A nanobody against DNA polymerase delta subunit 3

The target was DNA polymerase delta subunit 3 from Sauria, possibly a single domain of it, with the sequence MEDELYLENIDEFVTDQNRIVTYKWLSYTLGVHVNQAKQMLYDYVERKRKENSGAQLHVTYLVAGNLTQNGHTCHKVAVVREDKLEAVKSKLTTVTSVHVYSIQKALLKDSGPLYNTDYDIIKTNLHNCSK

The starting binder was a 118-residue nanobody with the sequence QVQLQESGGGLVQPGGSLRLSCIASGRTSDLAEMGWFRQVPGKERTFVSGIFLRADIPYYVNSVKGRFTISRDRAKNTVYLQMNSLKPEDTAVYYCAARERYSNDYYWGQGTQVTVSS

Backbone model:
Amino acid sequence: MEDELYLENIDEFVTDQNRIVTYKWLSYTLGVHVNQAKQMLYDYVERKRKENSGAQLHVTYLVAGNLTQNGHTCHKVAVVREDKLEAVKSKLTTVTSVHVYSIQKALLKDSGPLYNTDYDIIKTNLHNCSK
Amino acid sequence: QVQLQESGGGLVQPGGSLRLSCIASGRTSDLAEMGWFRQVPGKERTFVSGIFLRADIPYYVNSVKGRFTISRDRAKNTVYLQMNSLKPEDTAVYYCAARERYSNDYYWGQGTQVTVSS
């Protein structure tokens, strides 16, 4: 059943507990596969945007892909705010994955709060492309 | 494999209280959640309340919020449903249910009858 129970659970995490909800944390907490957790977050964002309450919700995305410069190709992974998503996608030669990474009421200025929720894999991959 | 055994059902007057218990045995370390469903004869089983075992996060169907409380004892692999302010419409067979991590399938107990009547 694509019922409203998991949407209610996410809503309590975000609004009542004021939590940064990442897809990894959700997968672990609910005992569901990570791809299910990604879909659940996507569904929640869509629901909240329809309810006219999306203005209180800030979303980050994981964007993965390849960047080819000067004959050198590297794999890049970045977590970006929703308002930066299209700009980051446009800089990649090939986008291989895009999905919701986290949702929260707070506007995140950097990735520090995401570290406190998850492990720090994203910044390591961004450094691998420096000269 | 998981076996579930319920207890605590009975007859109570409107406004009364009951506490249901469910003991899980077998391979319980892989459980993601436990909870309660209820069934009125001739109707489908419906969700009542659940608890996510990793985070101890309870959740409820709207019709029981504020009246029912789910909790658990980790050491005894037991989940409780405290039912307060009972109404005649709460009359049903209550089934304990458990779901393994990464599964959509539930294990079920045998059920315990709750009857709320004058």

Residues are numbered sequentially along each chain, not by an antibody scheme. Nothing was measured, and all structures and effects on binding were computed.

The site on the target combined helical residues, among them Leu5, Asn9, Phe13, Trp25, Tyr28 and Leu30, with a loop running from Gly31 to His33. In the binder's CDR2, Phe52 lay against the target's Asn9 and Leu30, Arg54 against its Tyr28, Ile57 against its Phe13 and Trp25, and Tyr59 against its Asn9. Framework residue Phe47 met the target's Leu5, while Arg99, Arg101 and Tyr102 of CDR3 hydrogen-bonded to the target's backbone. Each mutant was made from the best design so far, called the parent, and compared with it.

The F52I and R101E mutant showed reduced predicted binding. In the parent, Phe52 had rested on the target's Asn9 and Leu30, and Arg101 had bonded to the backbone of its Tyr28. The mutant could not be placed reliably, so the loss of the ring could not be separated from the reversal of charge.

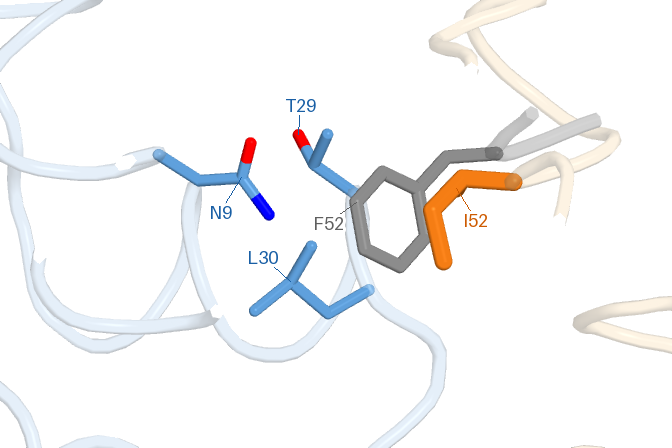
F52I beside the target's Asn9, Thr29 and Leu30, with the old side chain gray, the new one orange and target residues blue. Throughout, dashed lines are the polar contacts of just the one model drawn; the discussion ignores those that don't recur across predictions.

Binding was modelled for P58V with R99G, which hurt it badly and left the pose uncertain. The binder's Pro58 had made no lasting contact, but its Arg99 had bonded to the backbone of the target's Leu30 and Gly31. Glycine has no side chain to do this, although replacing the proline may also have disturbed CDR2.

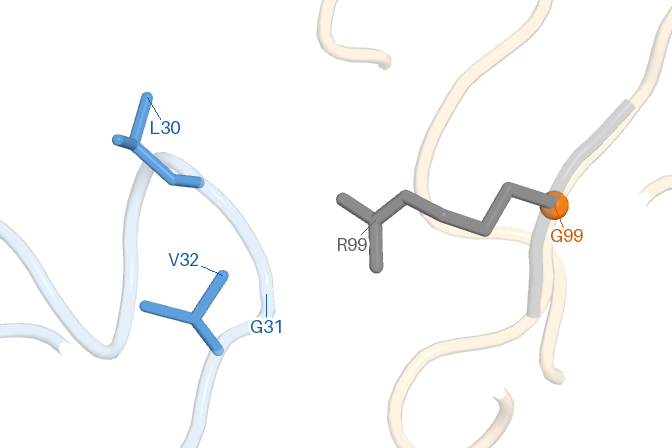
R99G laid onto the parent's pose, near the target's Leu30, Gly31 and Val32.

For A32Y, the model indicated severely impaired binding. Ala32, in the binder's CDR1, had only grazed the target's Leu30 and Gly31. No dependable pose emerged with tyrosine, perhaps because there was no room for a ring.

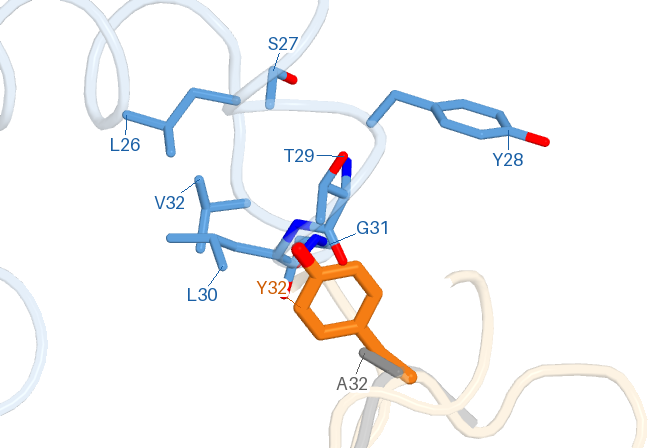
A32Y laid onto the parent's pose, beside target residues Leu26 to Val32.

The Y59F and N104S changes were predicted to help binding, and this mutant became the parent. Without its hydroxyl, the binder's ring at position 59 moved its contact from the target's Asn9 to Leu5, a plausible partner for a nonpolar group. The binder's Ala55 also reached the target's Thr29. Position 104 in CDR3 had no persistent contact before or after, but neither edit was tested alone.

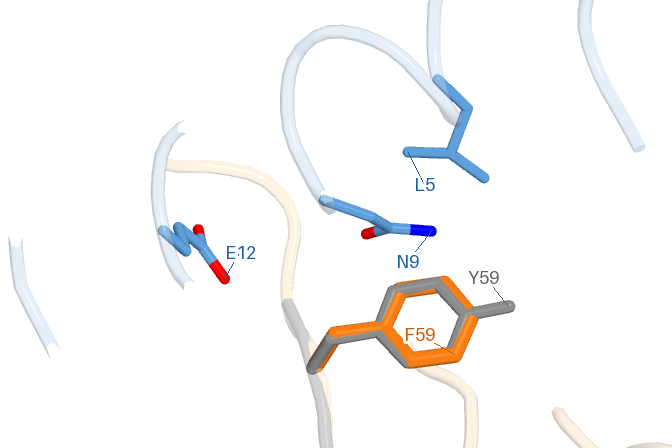
Y59F near the target's Leu5, Asn9 and Glu12, with the old binder laid onto the new pose.

The complex bearing R99F was predicted to be much looser than the parent's, and its geometry was uncertain. Phenylalanine cannot donate the hydrogen bonds that the binder's Arg99 had made to the backbone of the target's Leu30 and Gly31. Bulk alone was apparently no substitute.

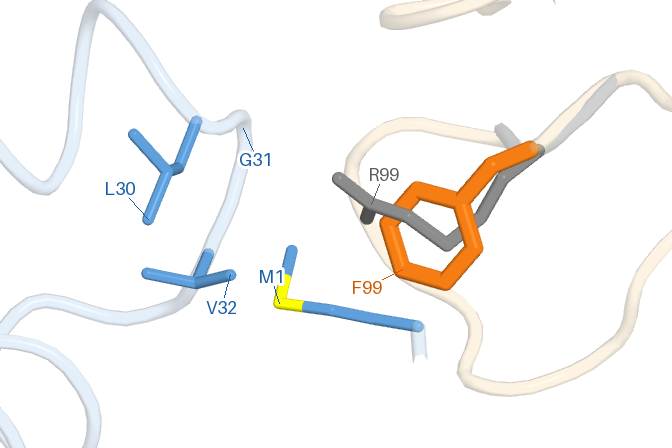
R99F laid onto the parent's pose, near the target's Met1, Leu30, Gly31 and Val32.

For F52Y with Y102K, the predicted outcome was a large loss of affinity. The binder's Tyr52 bonded to the target's Asn9 and stayed on Leu30, but gave up Phe13 and Thr29. The binder's Lys102 kept the main-chain bond to the target's Gly31 and the contact with His33, but no longer covered Gly31 and Val32. The contact from binder Ala55 to target Thr29 also went. Either edit could have been responsible.

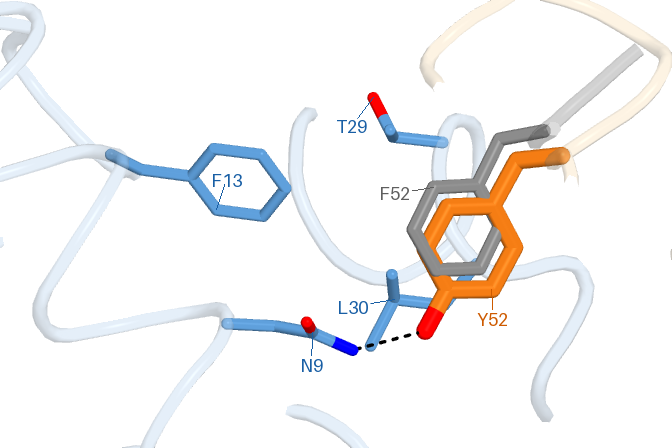
F52Y among the target's Asn9, Phe13, Thr29 and Leu30.

The R101L mutant showed improved predicted binding and became the parent, retaining Y59F and N104S. The binder's Arg101 had bonded to the backbone of the target's Tyr28 and lain against Gly31, whereas leucine merely brushed Gly31. The binder's Arg54 now bonded to the Tyr28 backbone instead, and its Ala55 left the target's Thr29. The gain may have come from one arginine taking over from another, more than from the leucine's own contact.

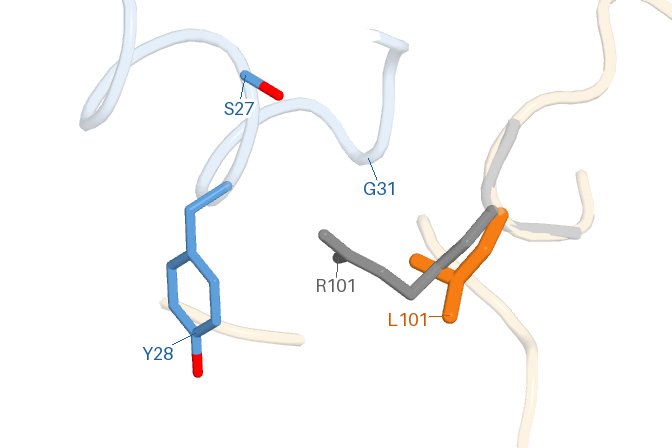
R101L near the target's Ser27, Tyr28 and Gly31.

Binding was modelled for A32H, which weakened it greatly. As with tyrosine, a ring replaced the binder's small methyl group near the target's Leu30 and Gly31, and no reliable pose was found. The light touch of alanine probably reflected a tight space more than a cavity to be filled.

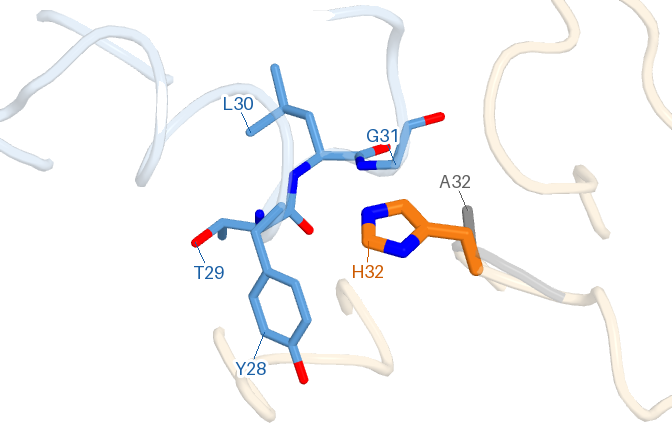
A32H laid onto the parent's pose, beside target residues Tyr28 to Gly31.

For F52Y with F59D, the model gave strongly impaired binding. In this parent, Phe52 touched the target's Met1, Asn9, Phe13 and Leu30, and Phe59 lay against Asn9. The binder's Tyr52 retained only Leu30, while its Asp59 bonded to the target's Asn9. That bond may have been poor compensation for losing a ring and bringing a charge to the interface.

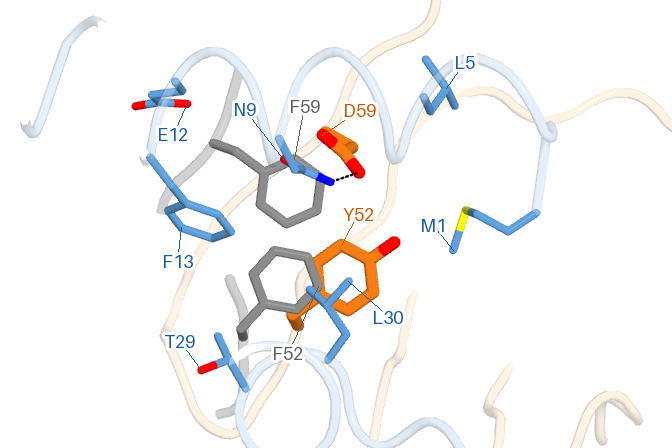
F52Y and F59D with target residues including Leu5, Asn9, Glu12, Phe13 and Leu30.

The F52Y and R99K changes were predicted to hurt binding. The binder's Tyr52 bonded to the target's Asn9 and lay against Phe13, Thr29 and Leu30, though no longer Met1. Its Lys99 kept arginine's charge but lost the bonds to the backbone of the target's Leu30 and Gly31. Bridging neighboring carbonyls may have required the broad guanidinium group.

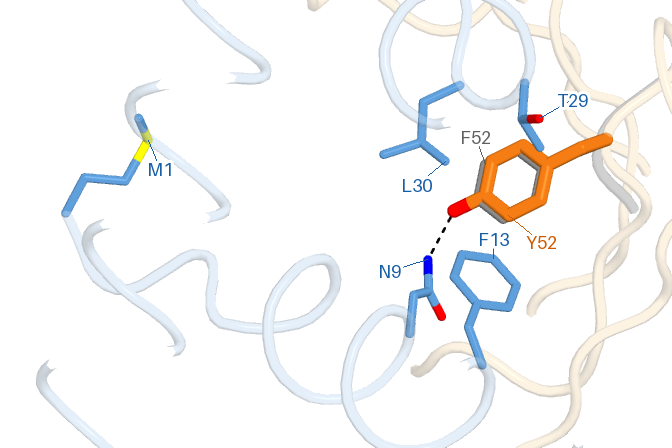
F52Y beside the target's Met1, Asn9, Phe13, Thr29 and Leu30.

The complex bearing Y102K alone was expected to be far looser than the parent's. The binder's main-chain bond to the target's Gly31 survived, as did the contact with His33, but the packing over Gly31 and Val32 did not. A narrow, flexible lysine seemed unable to cover the loop as a flat ring had. This edit could have accounted for the earlier loss with F52Y and Y102K.

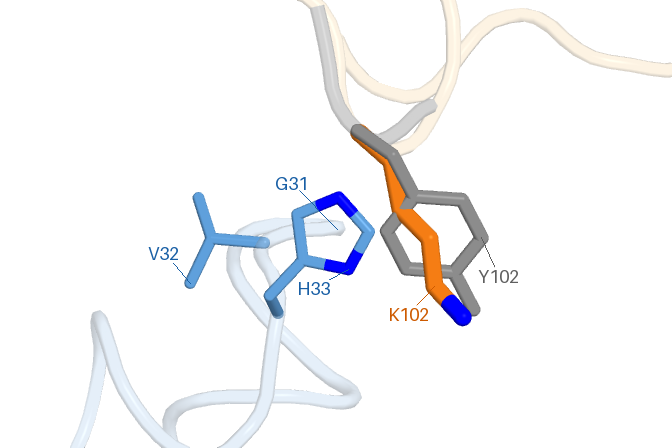
Y102K against the target's Gly31, Val32 and His33.

For F52Y alone, the prediction was essentially no change in affinity, and the parent was kept. The binder's ring stayed on the target's Asn9 and Leu30, and a new hydrogen bond to Asn9 perhaps offset the lost contacts with Met1 and Phe13. This suggested that F59D and R99K had driven the losses when paired with it.

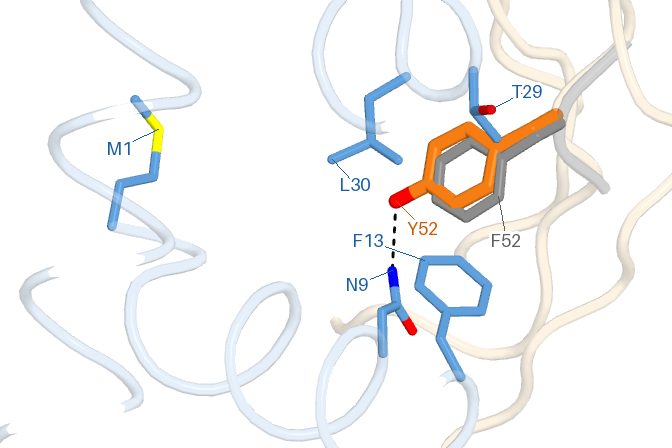
F52Y with the target's Met1, Asn9, Phe13, Thr29 and Leu30.

The F52L and R99K mutant showed sharply reduced predicted binding and had no trustworthy pose. It removed both the binder's ring beside the target's Phe13 and Leu30 and its arginine on the target's backbone. The loss was larger than when Lys99 had accompanied tyrosine, hinting that the ring mattered.

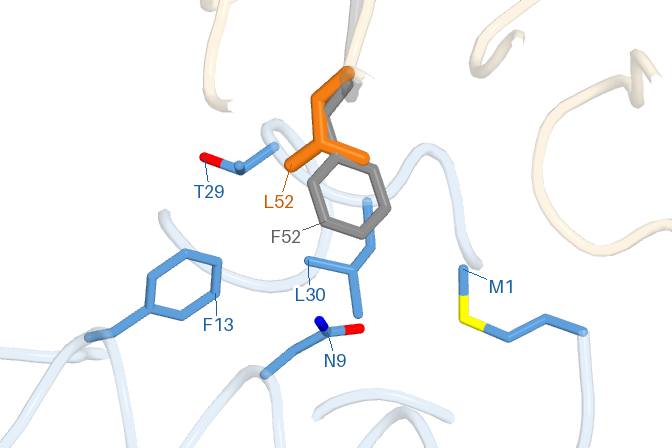
F52L laid onto the parent's pose, near the target's Met1, Asn9, Phe13, Thr29 and Leu30.

Binding was modelled for E33Y, which hurt it. Neither glutamate nor tyrosine at this CDR1 position stayed in touch with the target, and the binder's Arg99 gained a hydrogen bond to the target's Tyr6. The contacts did not explain the loss.

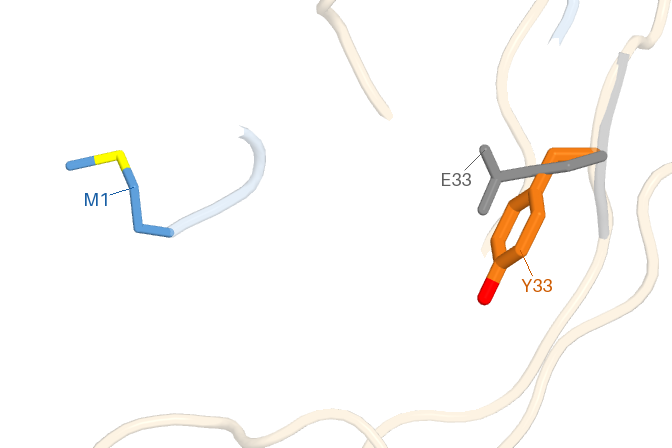
E33Y with the target's Met1.

For F52L alone, the model indicated greatly impaired binding. Of the target residues that Phe52 had touched, leucine reached only Leu30. The pose shifted, separating binder Ile57 from target Trp25 and breaking a salt bridge from binder Lys65 to target Glu12. The ring appeared to position the surrounding interface in a way that a smaller hydrophobic group could not.

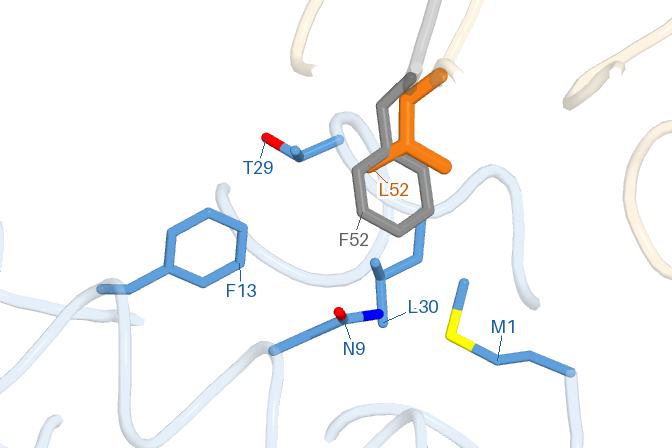
F52L among the target's Met1, Asn9, Phe13, Thr29 and Leu30.

The F52D change was predicted to hurt binding severely, and the binder could not be placed with any certainty. A short carboxylate replaced the ring that had met the target's Met1, Asn9, Phe13 and Leu30. It would probably have lost that packing and been costly to strip of water in such nonpolar surroundings.

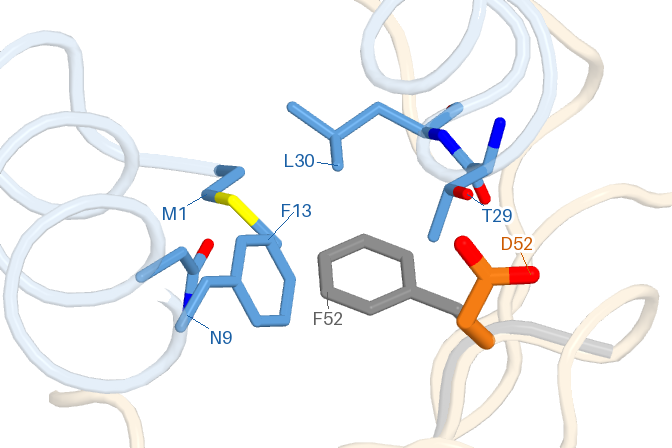
F52D laid onto the parent's pose, beside the target's Met1, Asn9, Phe13, Thr29 and Leu30.

The complex bearing L101A and Y102V was predicted to be much looser than the parent's. The binder's Ala101 settled against the target's Gly31, and its Val102 kept the main-chain bond to Gly31 but lost the packing across Gly31, Val32 and His33. The parallel with Y102K pointed to the missing ring, though the alanine may have contributed.

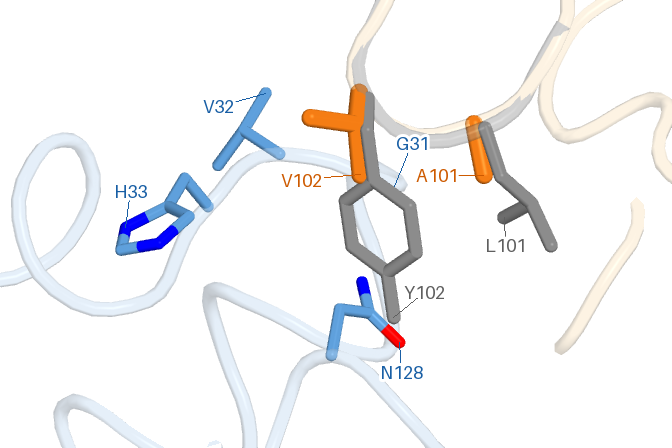
L101A and Y102V near the target's Gly31, Val32, His33 and Asn128, with the old binder laid onto the new pose.

The best design carried Y59F, R101L and N104S. It was predicted to bind far better than the starting nanobody, with moderate confidence in the modelled interface. Its sequence was QVQLQESGGGLVQPGGSLRLSCIASGRTSDLAEMGWFRQVPGKERTFVSGIFLRADIPFYVNSVKGRFTISRDRAKNTVYLQMNSLKPEDTAVYYCAARELYSSDYYWGQGTQVTVSS

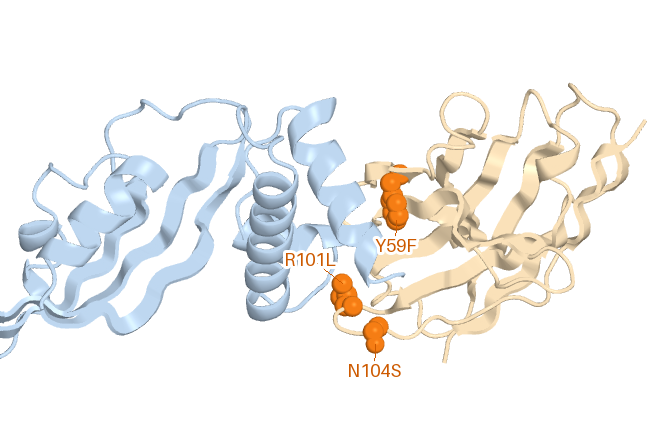
The final complex, with the target pale blue, the binder pale orange and the side chains that differ from the start as orange spheres.

The predictions favored a binder that held this target with aromatic rings and backbone hydrogen bonds. Binder position 52 called for phenylalanine or tyrosine against the target's Asn9 and Leu30. Position 102 did best with tyrosine spanning the target's Gly31 to His33, and position 99 with arginine bonding to the backbone of its Leu30 and Gly31. Phenylalanine at 59, tested together with serine at 104, was favored, as was leucine at 101, with the binder's Arg54 bonding to the target's Tyr28. The binder's Phe47, Ile57, Lys65 and Tyr106 completed the interface, meeting the target's Leu5, Phe13 and Trp25, Glu12, and Met1 respectively, but were never varied.

The predictions argued against rings at binder positions 32 and 33, nonaromatic residues at 52 or 102, replacement of Arg99 even by lysine, and probably aspartate at 59. A new hydrogen bond was not in itself enough to improve predicted binding.